# Mutational analysis of an antibody Fv designed against an XRE family transcriptional regulator

The target was an XRE family transcriptional regulator: MSEPEQLSLGAVIRDARKERGWSQTALGEKSGVSRPTIARVESDSDVTTATLAKIAEALGLTLELKGRG

The starting Fv, numbered sequentially along each of its heavy (HC) and light (LC) chains, was: VH: EVQLVQSGAEVKKPGSSVKVSCKASGGSFRNSIFSWVRQAPGQGLEWMGGILVLFSLRNYAQKFQGRVTITADESTSTAYMELSSLRSEDTAVYYCARRDVSKNKGKRYSVSWGQGTLVTVSS VL: NFMLTQPHSVSESPGKTVTISCTRSSGSIGDLLIYWYQQRPGSAPTTVIYRDDKRPSGVPDRFSGSIDSSSNSASLTISGLKTEDEADYYCQSAGYYLSKKVFGGGTKLTVL

Here is the predicted structure of the unmutated complex.
Amino acid sequence: MSEPEQLSLGAVIRDARKERGWSQTALGEKSGVSRPTIARVESDSDVTTATLAKIAEALGLTLELKGRG
Amino acid sequence: EVQLVQSGAEVKKPGSSVKVSCKASGGSFRNSIFSWVRQAPGQGLEWMGGILVLFSLRNYAQKFQGRVTITADESTSTAYMELSSLRSEDTAVYYCARRDVSKNKGKRYSVSWGQGTLVTVSS
Amino acid sequence: NFMLTQPHSVSESPGKTVTISCTRSSGSIGDLLIYWYQQRPGSAPTTVIYRDDKRPSGVPDRFSGSIDSSSNSASLTISGLKTEDEADYYCQSAGYYLSKKVFGGGTKLTVL
């Protein structure tokens, strides 16, 4: 797998998912969001802060969002 | 060229907390992953957790979940690790380690280490 | 979860070659990125190999890393051993970003 040219949140999420051996569908089930939403997050498409928090929590990651809450 | 300077040695009582700092110079602080690793006397290296500064995204080792907090302050280019509810078995040298994950692939994967901070937990 | 297992100690004479193994207990070693660190007594670790087989600037080319899928292990090879190579050596798994890190137990290299 080629390493990404640029640091992105989607790449970090994909890496964390793959470390666990989870498919996008499995992450969707564990986080309570749809597989297409997982795919959008991993491709760095815009999603809500609430969606990101659900995904991070399912991955055992703590996300602290800066700026307006 | 990247240097990490940690705070000085500490002596703590059981049940208290310690917060160790790691000041970075050189490179991009935001595009860094800071890891905290400890080494008990005569023992090997043990990963405690890390932070990806740009997104304030943290991952903690399960053993330390609930006792460790890792933070970063961009204004001072300083990473922190706080360990609570200290026990005698927490006596160790605590290291910070930094990986630059900027666009430069070569630099992105090399790891720099701080000098270490001895924390002694005794009654 | 998995462990990385290293021999506790290895020894060899100056000028010779030593290989330190790092074996993954479950899952494939090929799914990891392996780093190697050198730690001299009383000092912080330093990186000698990153991402399986790459050397940071300033690390002599007599240090090399490799992966062997058949034994499910990574190896650090040090040729032309010098007395200054006497140290503890640790392997570590890493992902590209904030993946869980696992350290091997460490290997004490003695240069006799």
């Amino acid at each position: 797998m080629s390493e990404p040219e640029q640091l992105s949140l989607g790449a970090v999420i994909r890496d964390a998912r793959k470390e666990r051996g989870w498919s996008q569908t499995a992450l969707g089930e564990k986080s309570g969001v749809s597989r297409p939403t997982i795919a959008r997050v991993e491709s760095d498409s815009d999603v809500t802060t609430a969606t990101l928090a659900k995904i991070a929590e399912a991955l055992g990651l703590t996300l602290e969002l800066k700026g307006r809450g | 060229e990247v240097q990490l300077v940690q705070s000085g040695a500490e002596v703590k009582k059981p049940g208290s907390s310690v917060k160790v700092s790691c000041k970075a110079s050189g490179g991009s602080f935001r595009n860094s992953i800071f890891s905290w690793v400890r080494q008990a006397p005569g023992q090997g290296l043990e990963w405690m957790g890390g932070i990806l500064v740009l997104f304030s995204l943290r991952n903690y080792a399960q053993k330390f979940q609930g006792r460790v907090t890792i933070t970063a302050d961009e204004s001072t280019s300083t990473a922190y690790m706080e360990l609570s509810s200290l026990r005698s078995e927490d006596t160790a040298v605590y290291y910070c380690a930094r990986r630059d994950v900027s666009k430069n692939k070569g630099k992105r994967y090399s790891v720099s280490w701080g000098q270490g901070t001895l924390v002694t937990v005794s009654s | 979860n998995f462990m990385l297992t290293q021999p506790h100690s290895v020894s060899e004479s100056p000028g010779k070659t030593v290989t330190i193994s790092c074996t993954r207990s479950s899952g494939s070693i090929g799914d990891l990125l392996i780093y190697w660190y050198q730690q001299r007594p009383g000092s912080a670790p330093t990186t000698v190999i990153y991402r399986d087989d790459k050397r940071p600037s300033g690390v002599p080319d007599r240090f090399s890393g490799s992966i062997d899928s058949s034994s499910n292990s990574a190896s650090l090879t040090i040729s032309g051993l010098k007395t200054e190579d006497e140290a503890d050596y640790y392997c570590q798994s890493a992902g590209y970003y904030l993946s869980k890190k696992v350290f091997g137990g460490g290997t004490k290299l003695t240069v006799l």

Nothing was measured in the laboratory; all structures and effects on binding were predicted by a model.

## The HC CDR2 loop and neighbouring loops

The first step was HC L54I + LC L32K. HC L54 lay against target L7, while LC L32, in CDR1, had no stable contact. The pair outperformed the starting design in silico and became the parent sequence. HC I54 only grazed target L7, LC K32 brushed target E3, and LC Y96 gained contact with target P4. A lysine near a glutamate may have been favourable, but neither mutation was tested alone.

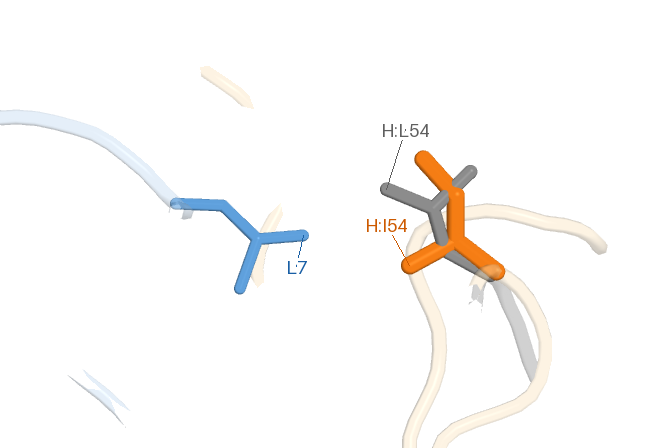
HC L54I beside target L7, with the old side chain in gray, the new one in orange and the target in blue. In every panel, a dashed line is a polar contact in that particular model; a bond that most other predictions lack is treated as absent in the text.

HC L57S altered a CDR2 leucine that rested on target L61 and L63. Predicted binding was greatly reduced, and the parent sequence was kept. No reliable pose emerged, plausibly because a small, polar serine could not cover these hydrophobic residues.

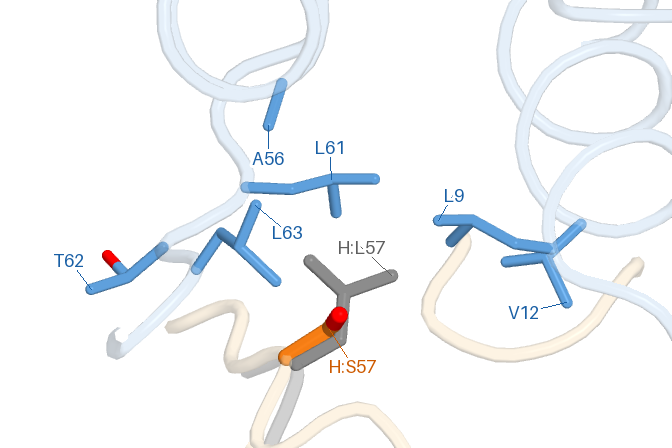
HC L57S, overlaid on the earlier pose, near target L9, V12, L61 and L63.

## The CDR3 loops

In HC K105R + LC Y96F, the original lysine skimmed target E5 and the tyrosine lay against target E3 and P4. The predicted effect was negative, and both mutations were dropped. The complex could not be modelled with confidence, and the loss could not be assigned to either change.

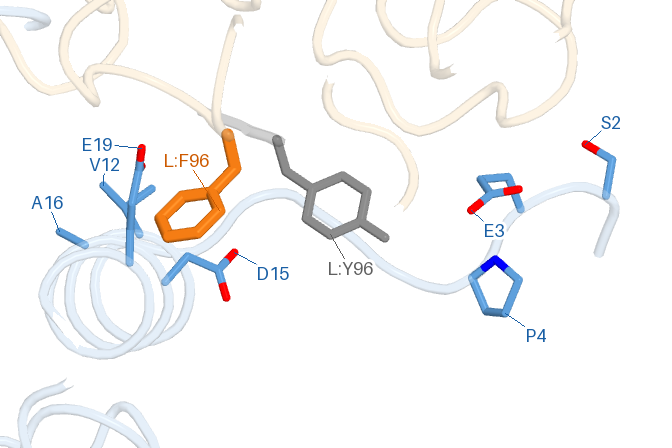
LC Y96F near target E3, P4, D15 and E19.

LC Y97F removed the hydroxyl from a tyrosine that spanned target P4 and L7 and the target's helical residues A11, V12 and D15. The modelled interaction became much weaker, so the tyrosine stayed. Although no dependable pose was available, the result suggested that an aromatic ring alone was insufficient here.

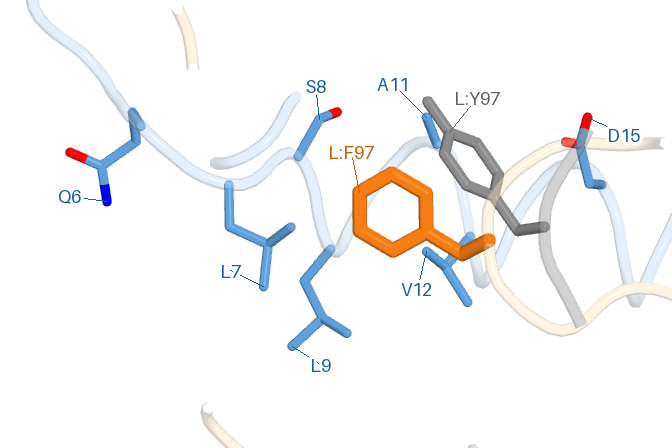
LC Y97F among target L7, A11, V12 and D15.

The next step, LC Y96H, replaced the ring contacting target E3 and P4 with a smaller, more polar one. It underperformed the parent sequence in silico and was set aside. Its placement on the target was uncertain, leaving no contacts to explain the result.

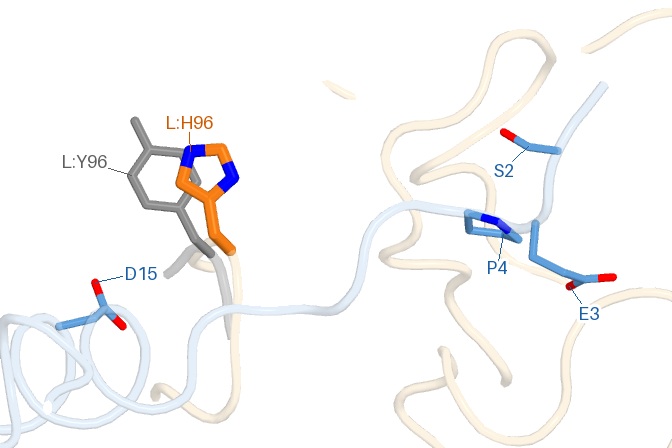
LC Y96H with target S2, E3, P4 and D15.

## The surface around target L7 and V12

HC I54F enlarged a residue that made only glancing contact with target L7. Predicted binding was essentially unchanged, and isoleucine was retained. The phenylalanine sat more fully against target L7, while LC Y96 lost contact with target P4. This position appeared to tolerate different hydrophobic shapes without rewarding extra bulk.

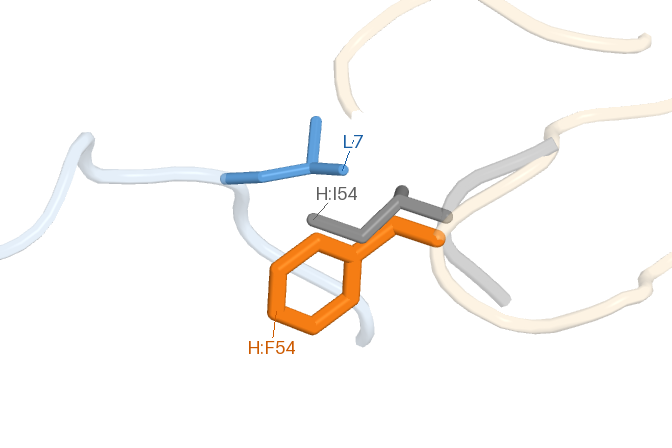
HC I54F next to target L7.

LC Y97Q put a flexible amide in place of the ring covering target P4, L7, A11, V12 and D15. The predicted effect was negative, and the mutation was not adopted. No trustworthy pose was obtained. Because glutamine cost less than phenylalanine had, a polar tip may have mattered here, with tyrosine supplying both that and a broad packing surface.

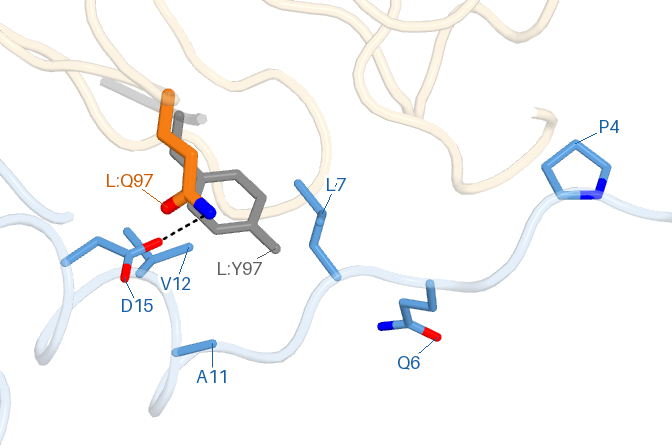
LC Y97Q among target P4, L7, A11, V12 and D15.

With HC L52F, an aromatic ring replaced the CDR2 leucine touching target V12. This variant underperformed by a wide margin in silico and was discarded. The model could not place it reliably; the larger, stiffer side chain may not have fitted against the target helix.

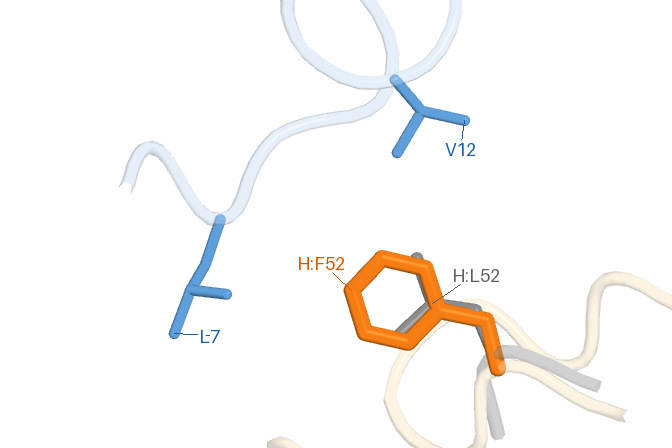
HC L52F facing target L7 and V12.

HC L52N + HC F55W changed the same leucine on target V12, together with the phenylalanine lying along target L7, S8 and L9. Predicted binding was sharply reduced, and the parent sequence stood. There was no credible pose to inspect. A polar amide on a hydrophobic surface, an oversized indole, or both could have been responsible.

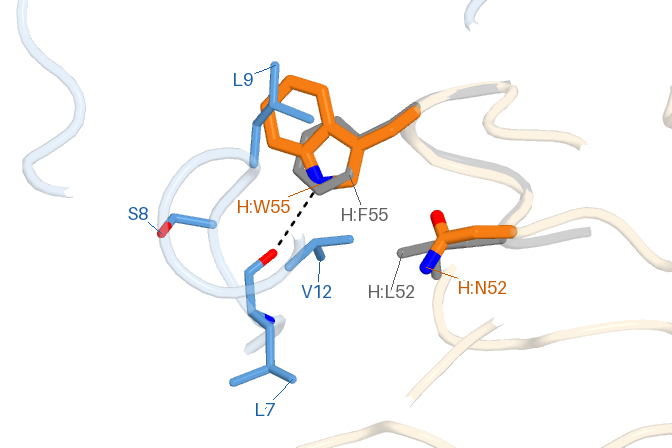
HC L52N + HC F55W with target L7, S8, L9 and V12.

## The target helix and its L61 to E64 segment

The step HC L57W + LC S99A replaced the leucine against target L61 and L63 and a serine hydrogen bonded to target D15 and E19. The modelled interaction was far weaker, so neither mutation was kept. The binding geometry was unresolved. Crowding by tryptophan and loss of the serine's hydrogen bonds were both plausible causes.

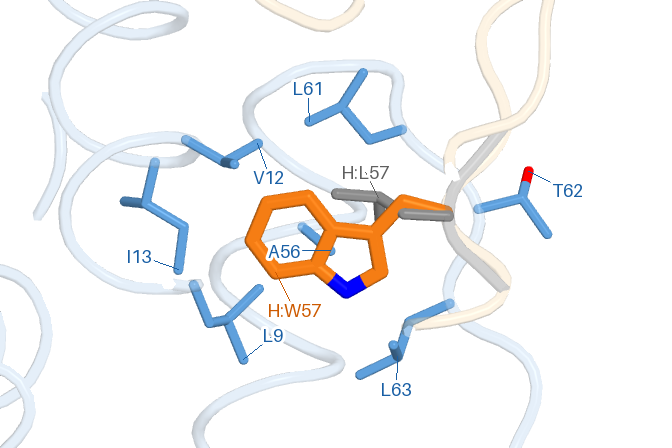
HC L57W, superimposed on the earlier pose, amid target L9, V12, I13, L61 and L63.

LC Y97M + LC S99K altered two residues facing the target helix: the tyrosine reaching from target P4 and L7 to A11, V12 and D15, and the serine bonded to target D15 and E19. The pair had a strongly negative predicted effect and was dropped. It yielded no convincing pose. Methionine lacked tyrosine's ring and polar tip, and lysine may have been too long despite its complementary charge, but these effects could not be separated.

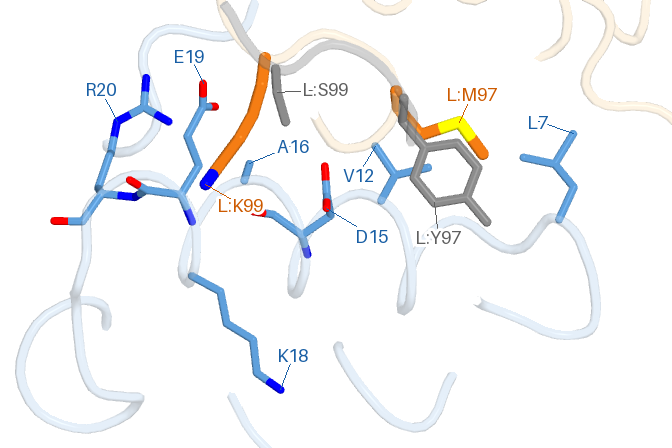
LC Y97M + LC S99K, laid onto the earlier pose, near target L7, V12, D15 and E19.

HC R58A shortened a CDR2 arginine that formed a salt bridge with target E64 and a backbone hydrogen bond with target T62. Predicted binding was improved, and the variant became the parent sequence. Alanine kept the backbone bond and gave up the salt bridge, while framework residue HC Y60 gained a hydrogen bond to target E64. HC F55 also reached target V12, and LC L98 met target L61 as HC L57 lost that contact. Removing the long side chain may have let its neighbours settle more favourably.

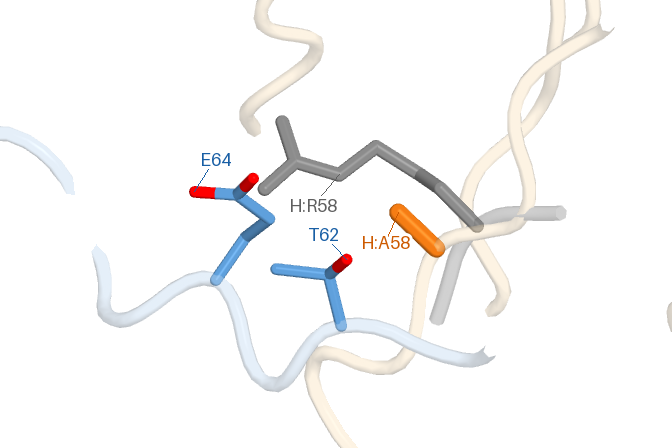
HC R58A alongside target T62 and E64.

## The target's N-terminal segment

LC Y96R replaced a tyrosine that, in this parent sequence, touched target E3 and P4 and hydrogen bonded to the backbone of target S2. The modelled interaction grew stronger, and the mutation was carried forward. The arginine itself had no persistent partner. HC I54 gained packing against target L7, HC K103 moved from target Q6 to E5, and LC R51 lost its salt bridge to target E3. These contacts did not clearly explain the gain, although a positive charge may have suited this acidic region in a way that phenylalanine and largely neutral histidine had not.

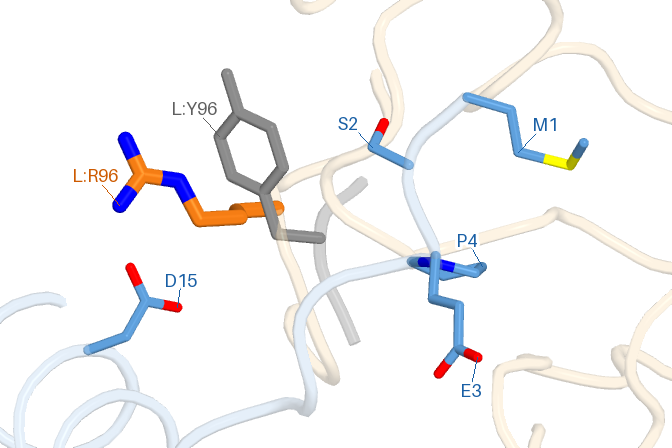
LC Y96R near target S2, E3, P4 and D15.

HC S102G + HC R108G removed two CDR3 side chains, of which the serine lightly touched target E5 and the arginine had no lasting contact. The pair outperformed the parent sequence in silico and replaced it. HC G102 grazed target E5 and L7, and HC G108 remained without a partner. Elsewhere, LC R96 packed against target D15 and formed a salt bridge with it, while HC N31 gained contact with target L7 and HC V101 lost it. Added loop flexibility may have permitted this rearrangement, though neither glycine could be credited individually.

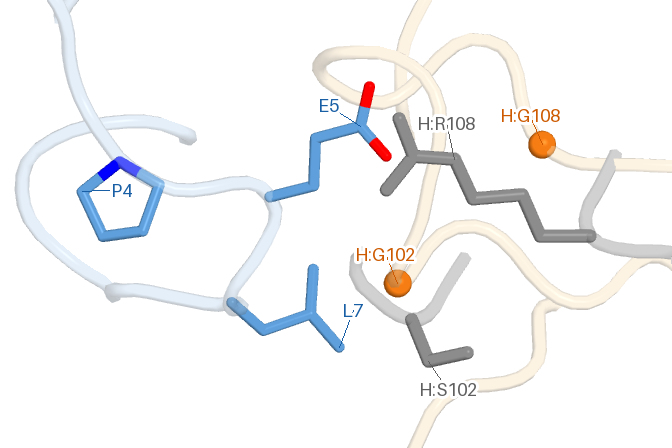
HC S102G + HC R108G with target P4, E5 and L7.

## The patch around target L63

HC L57T introduced a smaller, branched, partly polar residue where leucine rested on target L63. Predicted binding was greatly reduced, and leucine was retained. Threonine touched both target L61 and L63, but the pose shifted. HC Y60 lost its contacts with target T62 and E64, and LC L98 left target L61, although HC V101 regained target L7. Together with the serine and tryptophan variants, this suggested that leucine's size and hydrophobicity helped position the surrounding interface.

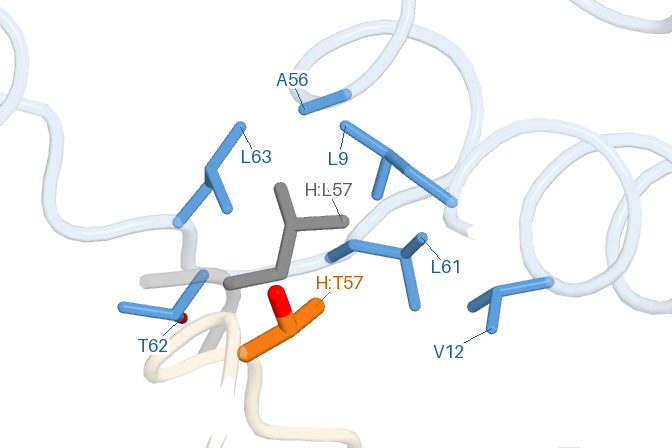
HC L57T among target L9, V12, L61, T62 and L63.

## The interface as a whole

The best design, which far outperformed the starting Fv in silico and had a confidently modelled interface, carried HC L54I + HC R58A + HC S102G + HC R108G + LC L32K + LC Y96R: VH: EVQLVQSGAEVKKPGSSVKVSCKASGGSFRNSIFSWVRQAPGQGLEWMGGILVIFSLANYAQKFQGRVTITADESTSTAYMELSSLRSEDTAVYYCARRDVGKNKGKGYSVSWGQGTLVTVSS VL: NFMLTQPHSVSESPGKTVTISCTRSSGSIGDKLIYWYQQRPGSAPTTVIYRDDKRPSGVPDRFSGSIDSSSNSASLTISGLKTEDEADYYCQSAGRYLSKKVFGGGTKLTVL

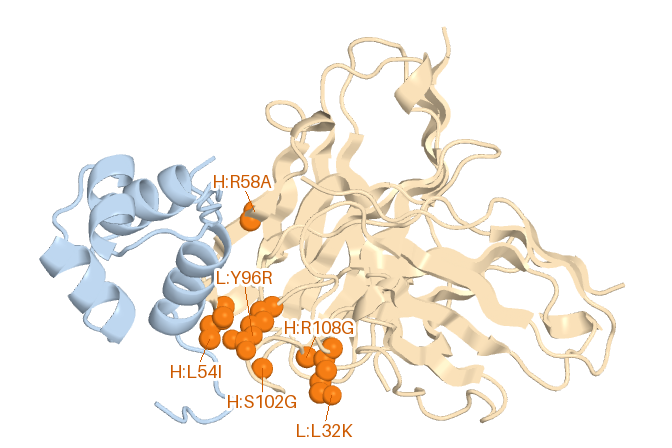
The final complex, with the target in pale blue, the binder in pale orange and the side chains that differ from the start as orange spheres.

The predictions favoured a hydrophobic HC CDR2, with HC L52 on target V12, HC F55 across target L7 to L9 and V12, and HC L57 on target L63. HC position 54 accepted either isoleucine or phenylalanine. Backbone hydrogen bonds from HC S56 and HC A58 held target E64 and T62, supported by HC Y60, and a small side chain was preferred to arginine at HC position 58. Along the target helix, the model favoured tyrosine at LC 97, arginine at LC 96 near target D15 and, less certainly, a small hydrogen-bonding residue at LC 99 near target E19. Glycines at HC 102 and 108 were favoured as a pair.

The predictions argued against polar or bulky aromatic replacements for HC L52 and HC L57, although some were tested only alongside other mutations. They also disfavoured every replacement tried for LC Y97, even one as conservative as phenylalanine.